# Substitutions in a nanobody directed at a cupin superfamily protein

The target is a cupin superfamily protein from Gammaproteobacteria.

Target sequence: MDKILVEHHASPAKLEVIGVYDWPIWTRDVSTFPWHYEKREVCYFLEGEAIVTPDGGEPVTLGRGDFVTFPAGLSCTWDIRAPVRKHYDLG

Starting nanobody, numbered sequentially along the chain: EVQLQASGGGLVQAGGSLRLSCAASRSTFSSYLMGWYRQAPGKQRELVASIFRGGYTYYPDSVKGRFAISRDNAENTVYLQMNSLKPEDTAVYYCNTMTYDGSDFWGQGTQVTVSS

Predicted complex (target, then binder):
């Protein structure tokens, strides 16, 4: 079973080595929407708060400082509670 | 600057069918998610169908089994086949597309009226 992987307060050294700040930006205002990950996505949250609930799974709260991996094939519902800004990379 | 043109609405008797279409007429972008929403008077806009670039679809329970979404990626066009229509389906229907960066674009609405 593929899970959302979350690293809260990701190390600045790790982020620099990976080059996270060179990745494109994703932004989304307060909203609720279904989502399906056709490819794995790795992202780093700069601002905001979102609750992401996998279909049939437990909700995950994500926010500033979280380094997150969404597995390929995941279906979920996003509930953005405060406007989100994040870097993202698709695998 | 994506321009969306929705069509196919109209008046139909309960139990009937309609097919909506929506084309992105000046697009060089690759849409990731396309969908249809509806809004009845005095109600909030609600999602009725979504389709992702790879073909994965989503429907809320209120329309599941009655509505079918499809897309033609070569023509940047999304379709909504609506079957077994009920008076409760009466609404203005809007198409929407979202790019990978989270930007979304809306089309003009098309009126669907289902008479009893």
């Amino acid at each position: 079973m593929d899970k959302i992987l979350v690293e809260h307060h990701a190390s600045p050294a790790k982020l620099e080595v990976i080059g996270v700040y060179d990745w494109p930006i994703w932004t989304r205002d307060v909203s609720t929407f279904p989502w399906h990950y056709e490819k794995r996505e790795v992202c780093y949250f700069l601002e905001g708060e979102a609750i992401v609930t996998p279909d049939g799974g437990e909700p995950v709260t994500l926010g500033r400082g979280d380094f997150v991996t969404f597995p390929a094939g995941l279906s979920c519902t996003w509930d953005i509670r405060a406007p989100v800004r994040k870097h993202y990379d698709l695998g | 600057e994506v321009q969306l043109q929705a069509s196919g609405g109209g008046l139909v008797q309960a139990g009937g069918s309609l097919r909506l279409s929506c084309a992105a007429s000046r697009s060089t972008f690759s849409s990731y998610l396309m969908g249809w929403y509806r809004q009845a008077p005095g109600k909030q806009r609600e999602l009725v169908a979504s389709i992702f670039r790879g073909g994965y679809t989503y429907y809320p329970d209120s329309v599941k089994g009655r509505f079918a979404i499809s897309r033609d990626n070569a023509e940047n066009t999304v379709y909504l086949q609506m079957n077994s229509l009920k008076p409760e389906d009466t609404a203005v229907y809007y198409c929407n597309t979202m790019t990978y960066d989270g930007s979304d674009f809306w089309g003009q609405g098309t009126q669907v009226t289902v008479s009893s």

All structures and binding effects here are computed predictions, and experiments might show otherwise.

## 1. Leucine in place of Thr28

The candidate containing leucine in place of Thr28 is predicted to bind about as tightly as the starting nanobody, its parent sequence. This CDR1 position trades a small polar side chain for a hydrophobic one, but neither version can be placed reliably on the target. The substitution is not kept.

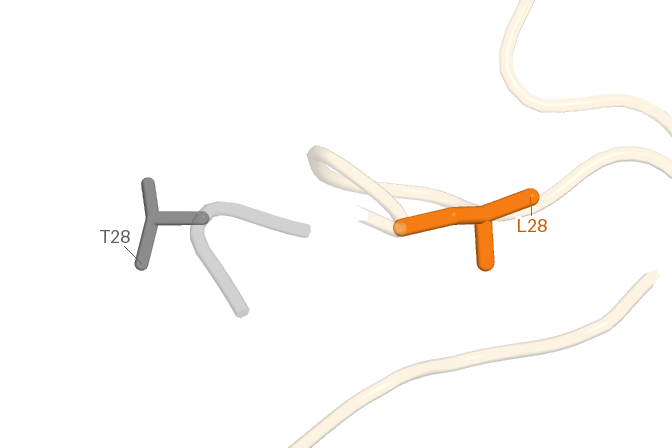
Leucine (orange) in place of binder Thr28 (gray), with the old binder laid onto the new pose and no target residue (blue in other close-ups) near enough to draw. Each close-up shows one of several predicted models, with close polar atoms joined by dashes; the description keeps to bonds found in a majority of the models.

## 2. Leucine in place of Gly55 and Tyr100

Once leucine replaces both Gly55 in CDR2 and Tyr100 in CDR3, affinity is expected to be lower. One loop gives up a flexible glycine and the other an aromatic ring with its hydroxyl. Without a dependable binding geometry, neither loss can be singled out.

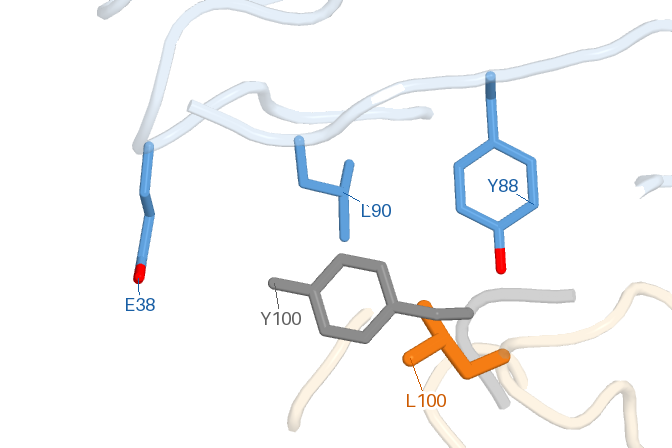
Leucine in place of binder Tyr100, with target Glu38, Tyr88 and Leu90.

## 3. Histidine in place of Tyr32, arginine in place of Tyr56

In terms of predicted binding, histidine in place of Tyr32 with arginine in place of Tyr56 is a step backward from the parent sequence. CDR1 receives a smaller, more polar ring, while CDR2 exchanges a ring for a flexible cation. No trustworthy contacts are available to explain the decline.

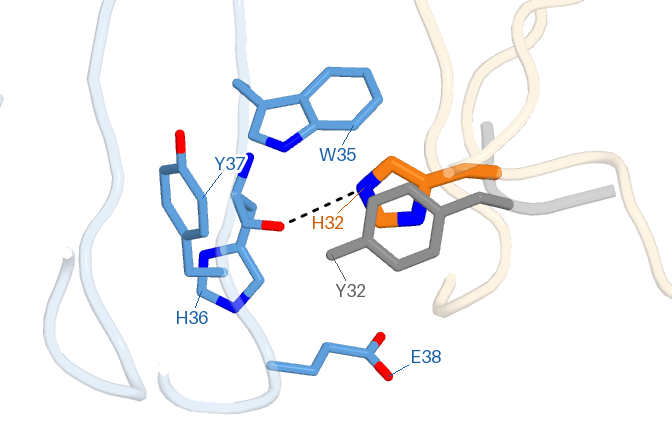
Histidine in place of binder Tyr32, with target Trp35, His36, Tyr37 and Glu38.

## 4. Serine in place of Leu33, leucine in place of Arg53

Compared with the parent sequence, the candidate carrying serine in place of Leu33 and leucine in place of Arg53 shows a loss of computed affinity. The pair removes hydrophobic bulk from CDR1 and a positive charge from CDR2. Either could matter, but the binding mode remains unresolved.

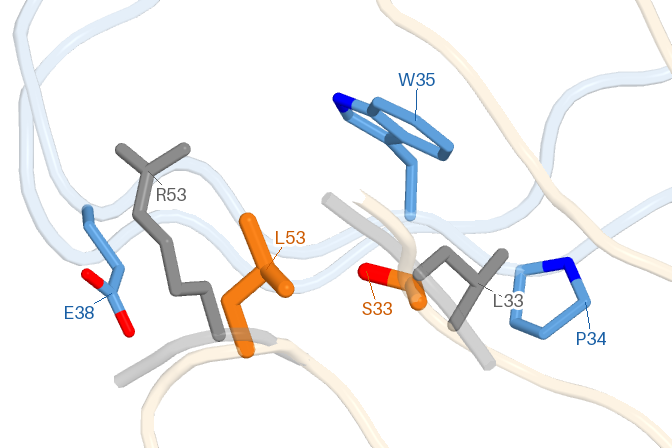
Serine and leucine in place of binder Leu33 and Arg53, with target Pro34, Trp35 and Glu38.

## 5. Phenylalanine in place of Tyr32, leucine in place of Gly102

With phenylalanine in place of Tyr32 and leucine in place of Gly102, modelled binding deteriorates. Position 32 loses only its hydroxyl, whereas CDR3 gains a bulky side chain. Because they change together in an uncertain complex, the value of the hydroxyl cannot be judged.

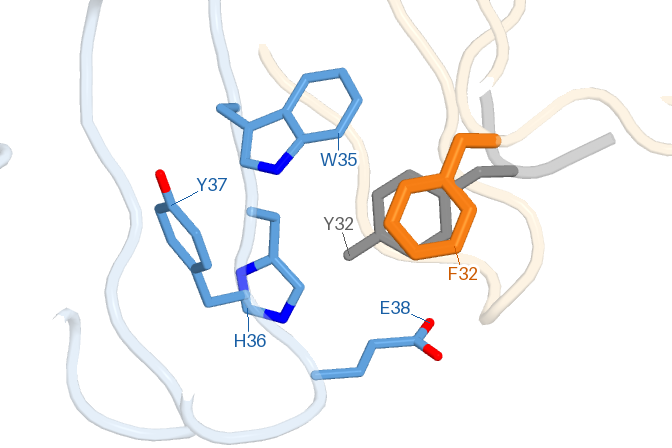
Phenylalanine in place of binder Tyr32, with target Trp35, His36, Tyr37 and Glu38.

## 6. Glutamate in place of Gly54, histidine in place of Tyr58

Putting glutamate in place of Gly54 and histidine in place of Tyr58 is predicted to hurt binding. CDR2 gains a negative charge and loses some backbone freedom and aromatic surface. Its position against the target is unclear before and after, so the cause stays open.

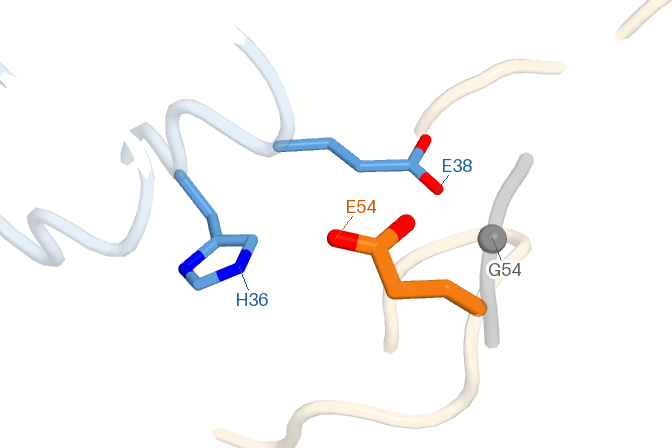
Glutamate in place of binder Gly54, with target His36 and Glu38.

## 7. Tyrosine in place of Gly102

The sequence containing tyrosine in place of Gly102 is predicted to bind more loosely. There are still no reliable contacts, but this single substitution suggests that CDR3 benefits from glycine's small size or flexibility here. The starting nanobody remains the parent sequence.

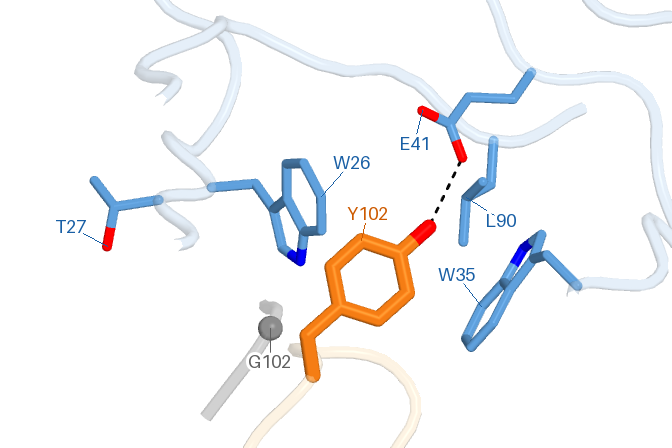
Tyrosine in place of binder Gly102, with target Trp26, Thr27, Trp35, Glu41 and Leu90.

## 8. Methionine in place of Leu33, valine in place of Tyr58

Once methionine replaces Leu33 and valine replaces Tyr58, affinity is expected to be higher, and a credible binding geometry emerges. Val58 in CDR2 rests against target Pro34, which Met33 in CDR1 just grazes.

Proline's nonpolar ring suits hydrophobic neighbours, and a compact valine or a pliable methionine may fit around it more easily than the earlier residues. Their contributions cannot be separated. Both enter the parent sequence.

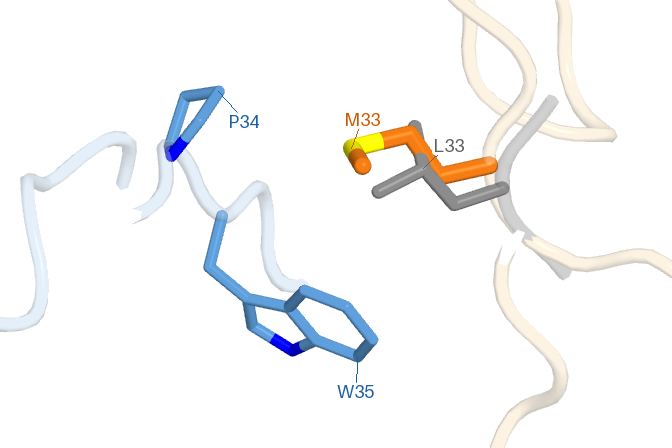
Methionine in place of binder Leu33, with target Pro34 and Trp35.

## 9. Leucine in place of Tyr32, arginine in place of Gly54

For predicted binding, leucine in place of Tyr32 with arginine in place of Gly54 is a large step backward. In the parent sequence, Tyr32 lies against target Trp35 and Glu38 and hydrogen-bonds to the backbone of target His36. The backbone of binder Gly54 also hydrogen-bonds to that glutamate.

The candidate has no well-defined placement. Leucine cannot supply tyrosine's side-chain hydrogen bond, and replacing glycine may distort CDR2, so either could be responsible.

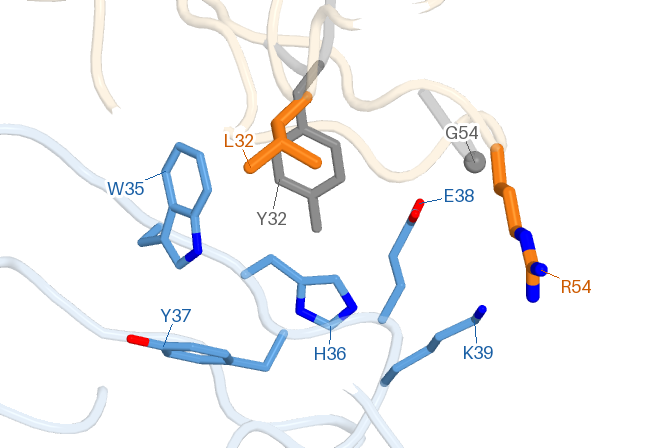
Leucine and arginine in place of binder Tyr32 and Gly54, with target Trp35 through Lys39.

## 10. Arginine in place of Tyr32

Relative to the parent sequence, the binder carrying arginine in place of Tyr32 shows a large loss of predicted affinity. Tyrosine's contacts with target Trp35, His36 and Glu38 give way to an uncertain binding mode. Although a cation might seem a natural partner for Glu38, charge apparently cannot stand in for a flat ring tipped with a hydroxyl.

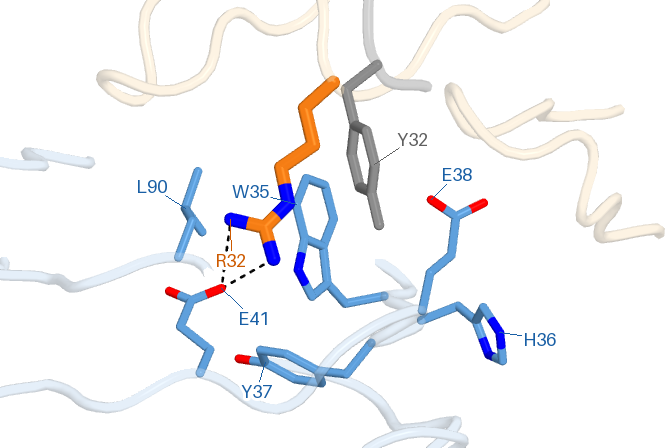
Arginine in place of binder Tyr32, with target Trp35 through Glu38, Glu41 and Leu90.

## 11. Glutamate in place of Tyr56, alanine in place of Tyr100

With glutamate in place of Tyr56 and alanine in place of Tyr100, computed binding deteriorates sharply. Binder Tyr56 ordinarily sits against target His36 and Ser75, hydrogen-bonding to the serine. Binder Tyr100 nestles among target Trp35, Tyr88 and Leu90, with hydrogen bonds to target Glu41 and, through backbone, Trp26.

Without these rings the candidate no longer docks convincingly. Lost packing and hydrogen bonding are the likely cause, though each tyrosine's share is unknown.

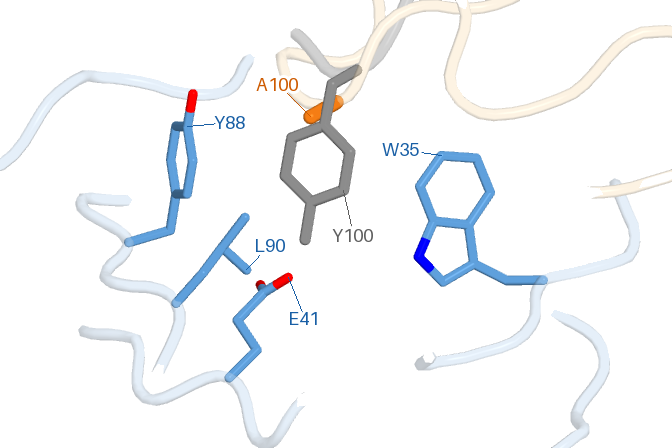
Alanine in place of binder Tyr100, with target Trp35, Glu41, Tyr88 and Leu90.

## 12. Glutamate in place of Gly55

Glutamate in place of Gly55 hurts predicted binding. The glycine only brushes target Glu38, and its replacement leaves the complex poorly defined. Repulsion between the carboxylates is plausible, but a need for glycine in this loop would also fit the earlier candidate with leucine here.

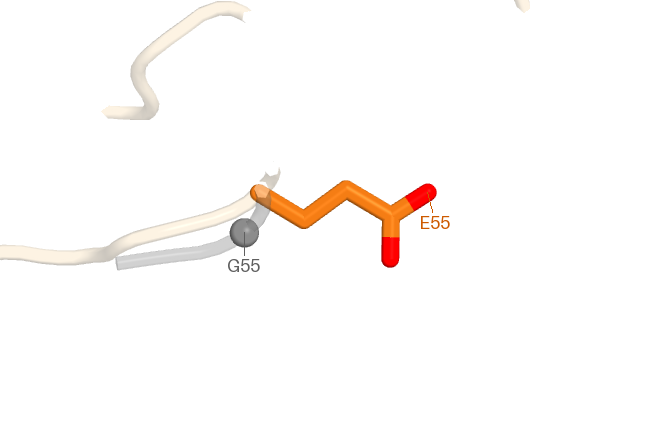
Glutamate in place of binder Gly55, with no target residue near enough to draw.

## 13. Arginine in place of Thr99

The candidate containing arginine in place of Thr99 is predicted to bind far more tightly. Both residues make only glancing contact with target Trp35, so direct contacts do not explain the gain. An effect on CDR3 conformation or overall charge is possible but unproven. Arg99 joins the parent sequence.

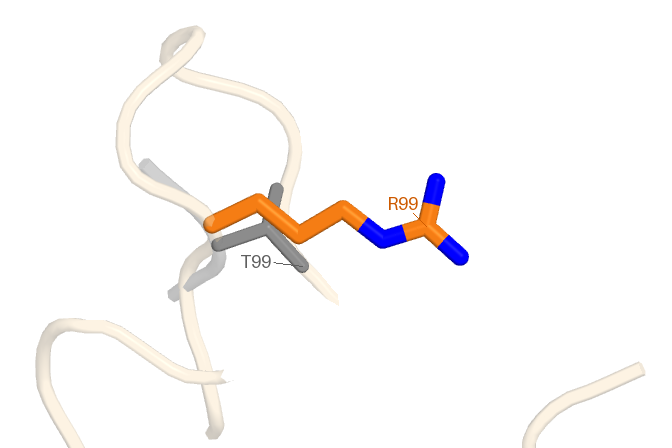
Arginine in place of binder Thr99, with no target residue near enough to draw.

## 14. Phenylalanine in place of Ser31, lysine in place of Ser103

Once phenylalanine replaces Ser31 in CDR1 and lysine replaces Ser103 in CDR3, affinity is expected to be higher. Neither position touches the target consistently, before or after. Any benefit is presumably indirect and cannot be assigned to one substitution. Both are carried forward.

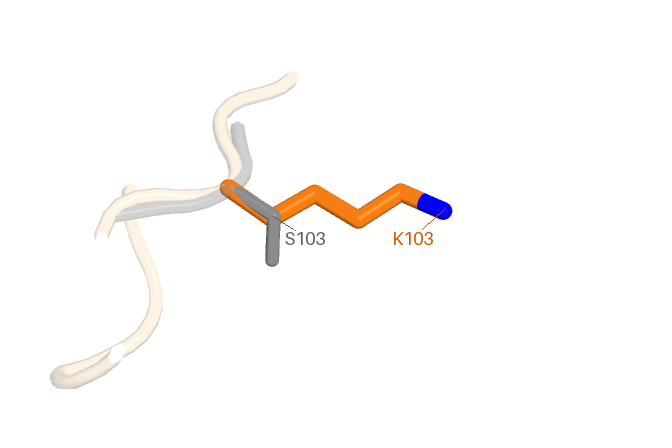
Lysine in place of binder Ser103, with no target residue near enough to draw.

## 15. Valine in place of Met33, isoleucine in place of Tyr100

In terms of modelled binding, valine in place of Met33 with isoleucine in place of Tyr100 falls far behind the parent sequence. Binder Met33 by now leans on target Pro34, whereas the shorter valine merely skims target Trp35.

Binder Ile100 retains the backbone hydrogen bond to target Trp26 and contact with target Leu90. It loses tyrosine's packing against target Trp35, Glu41 and Tyr88, along with the hydrogen bond to Glu41. An aliphatic side chain seems ill suited to this partly aromatic, partly polar site, although valine may share responsibility.

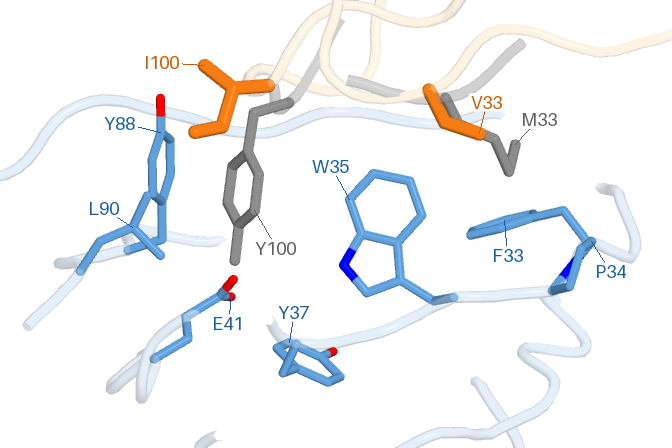
Isoleucine and valine in place of binder Tyr100 and Met33, with target residues including Pro34, Trp35, Glu41, Tyr88 and Leu90.

## 16. Glutamine in place of Gly102

Compared with the parent sequence, the binder carrying glutamine in place of Gly102 shows a large loss of computed affinity. The position keeps its backbone hydrogen bond to target Arg28, but other contacts shift. Binder Tyr100 gains packing with target Trp26 and a backbone hydrogen bond to Arg28, and binder Asp101 meets target Tyr88.

In exchange, Asp101 loses its main-chain pairing with target Thr27, binder Asp104 loses its salt bridge to Arg28, and binder Met33 no longer rests on target Pro34. A side chain at 102 appears to force a less favorable loop arrangement, consistent with the leucine and tyrosine candidates.

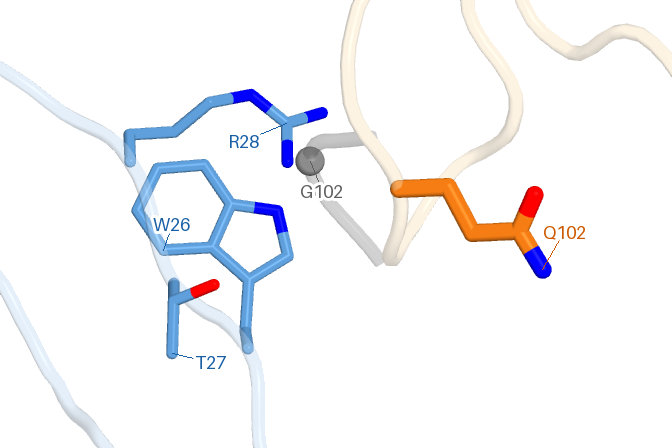
Glutamine in place of binder Gly102, with target Trp26, Thr27 and Arg28.

## 17. Isoleucine in place of Tyr32

Isoleucine in place of Tyr32 is predicted to hurt binding severely. It still touches target Trp35, but loses tyrosine's packing against target Glu38 and its hydrogen bonds to the target backbone at His36 and Glu38.

Elsewhere, binder Met33 shifts from target Pro34 to Trp35, while binder Tyr56 and Met98 lose their packing against target Ser75 and Phe33, respectively. Tyrosine's reach and polar tip thus seem to help align the wider interface.

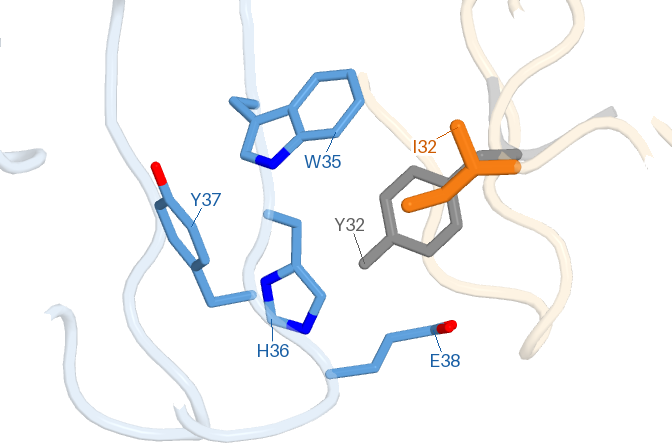
Isoleucine in place of binder Tyr32, with target Trp35, His36, Tyr37 and Glu38.

## The final design and what the target favors

Candidate 14 is the best overall: EVQLQASGGGLVQAGGSLRLSCAASRSTFSFYMMGWYRQAPGKQRELVASIFRGGYTVYPDSVKGRFAISRDNAENTVYLQMNSLKPEDTAVYYCNTMRYDGKDFWGQGTQVTVSS

It carries Phe31, Met33, Val58, Arg99 and Lys103. Its predicted binding is far better than that of the starting nanobody, and its interface is modelled with moderate confidence.

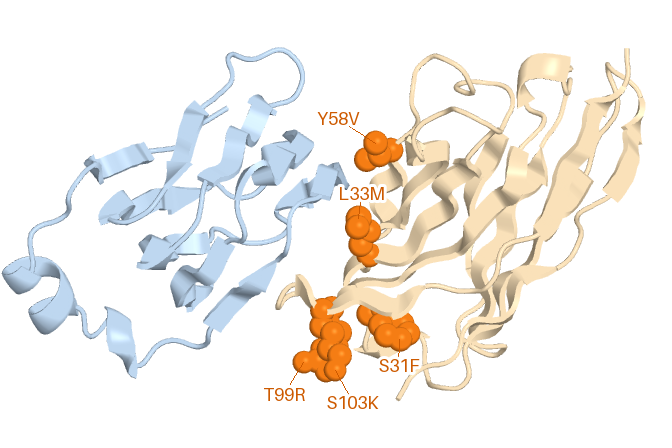
The final complex, with the target pale blue, the binder pale orange and side chains that differ from the start as orange spheres.

On this surface, formed mostly of strands, the predictions favor binder tyrosines that combine packing with hydrogen bonding. Tyr32, beside target Trp35, His36 and Glu38, has the clearest support. Tyr100, reaching target Trp35, Glu41, Tyr88 and Leu90, and Tyr56, against target His36 and Ser75, also appear important, although they are replaced only in paired substitutions.

Nonpolar binder residues complete the packing: Met33, Val58 and framework Leu47 around target Pro34, Phe52 against target Trp35 and His36, and Met98 against target Arg28, Phe33 and Trp35. Binder Arg53 and Asp104 form salt bridges with target Glu38 and Arg28, respectively, while binder residues 100 to 102 make backbone hydrogen bonds along target Trp26 to Arg28.

The predictions also favor keeping binder Arg99 and the Phe31 and Lys103 pair, for reasons the contacts leave unexplained. They argue against exchanging the interface tyrosines for aliphatic or charged residues, and against adding side chains at binder Gly102, Gly55 and, less certainly, Gly54.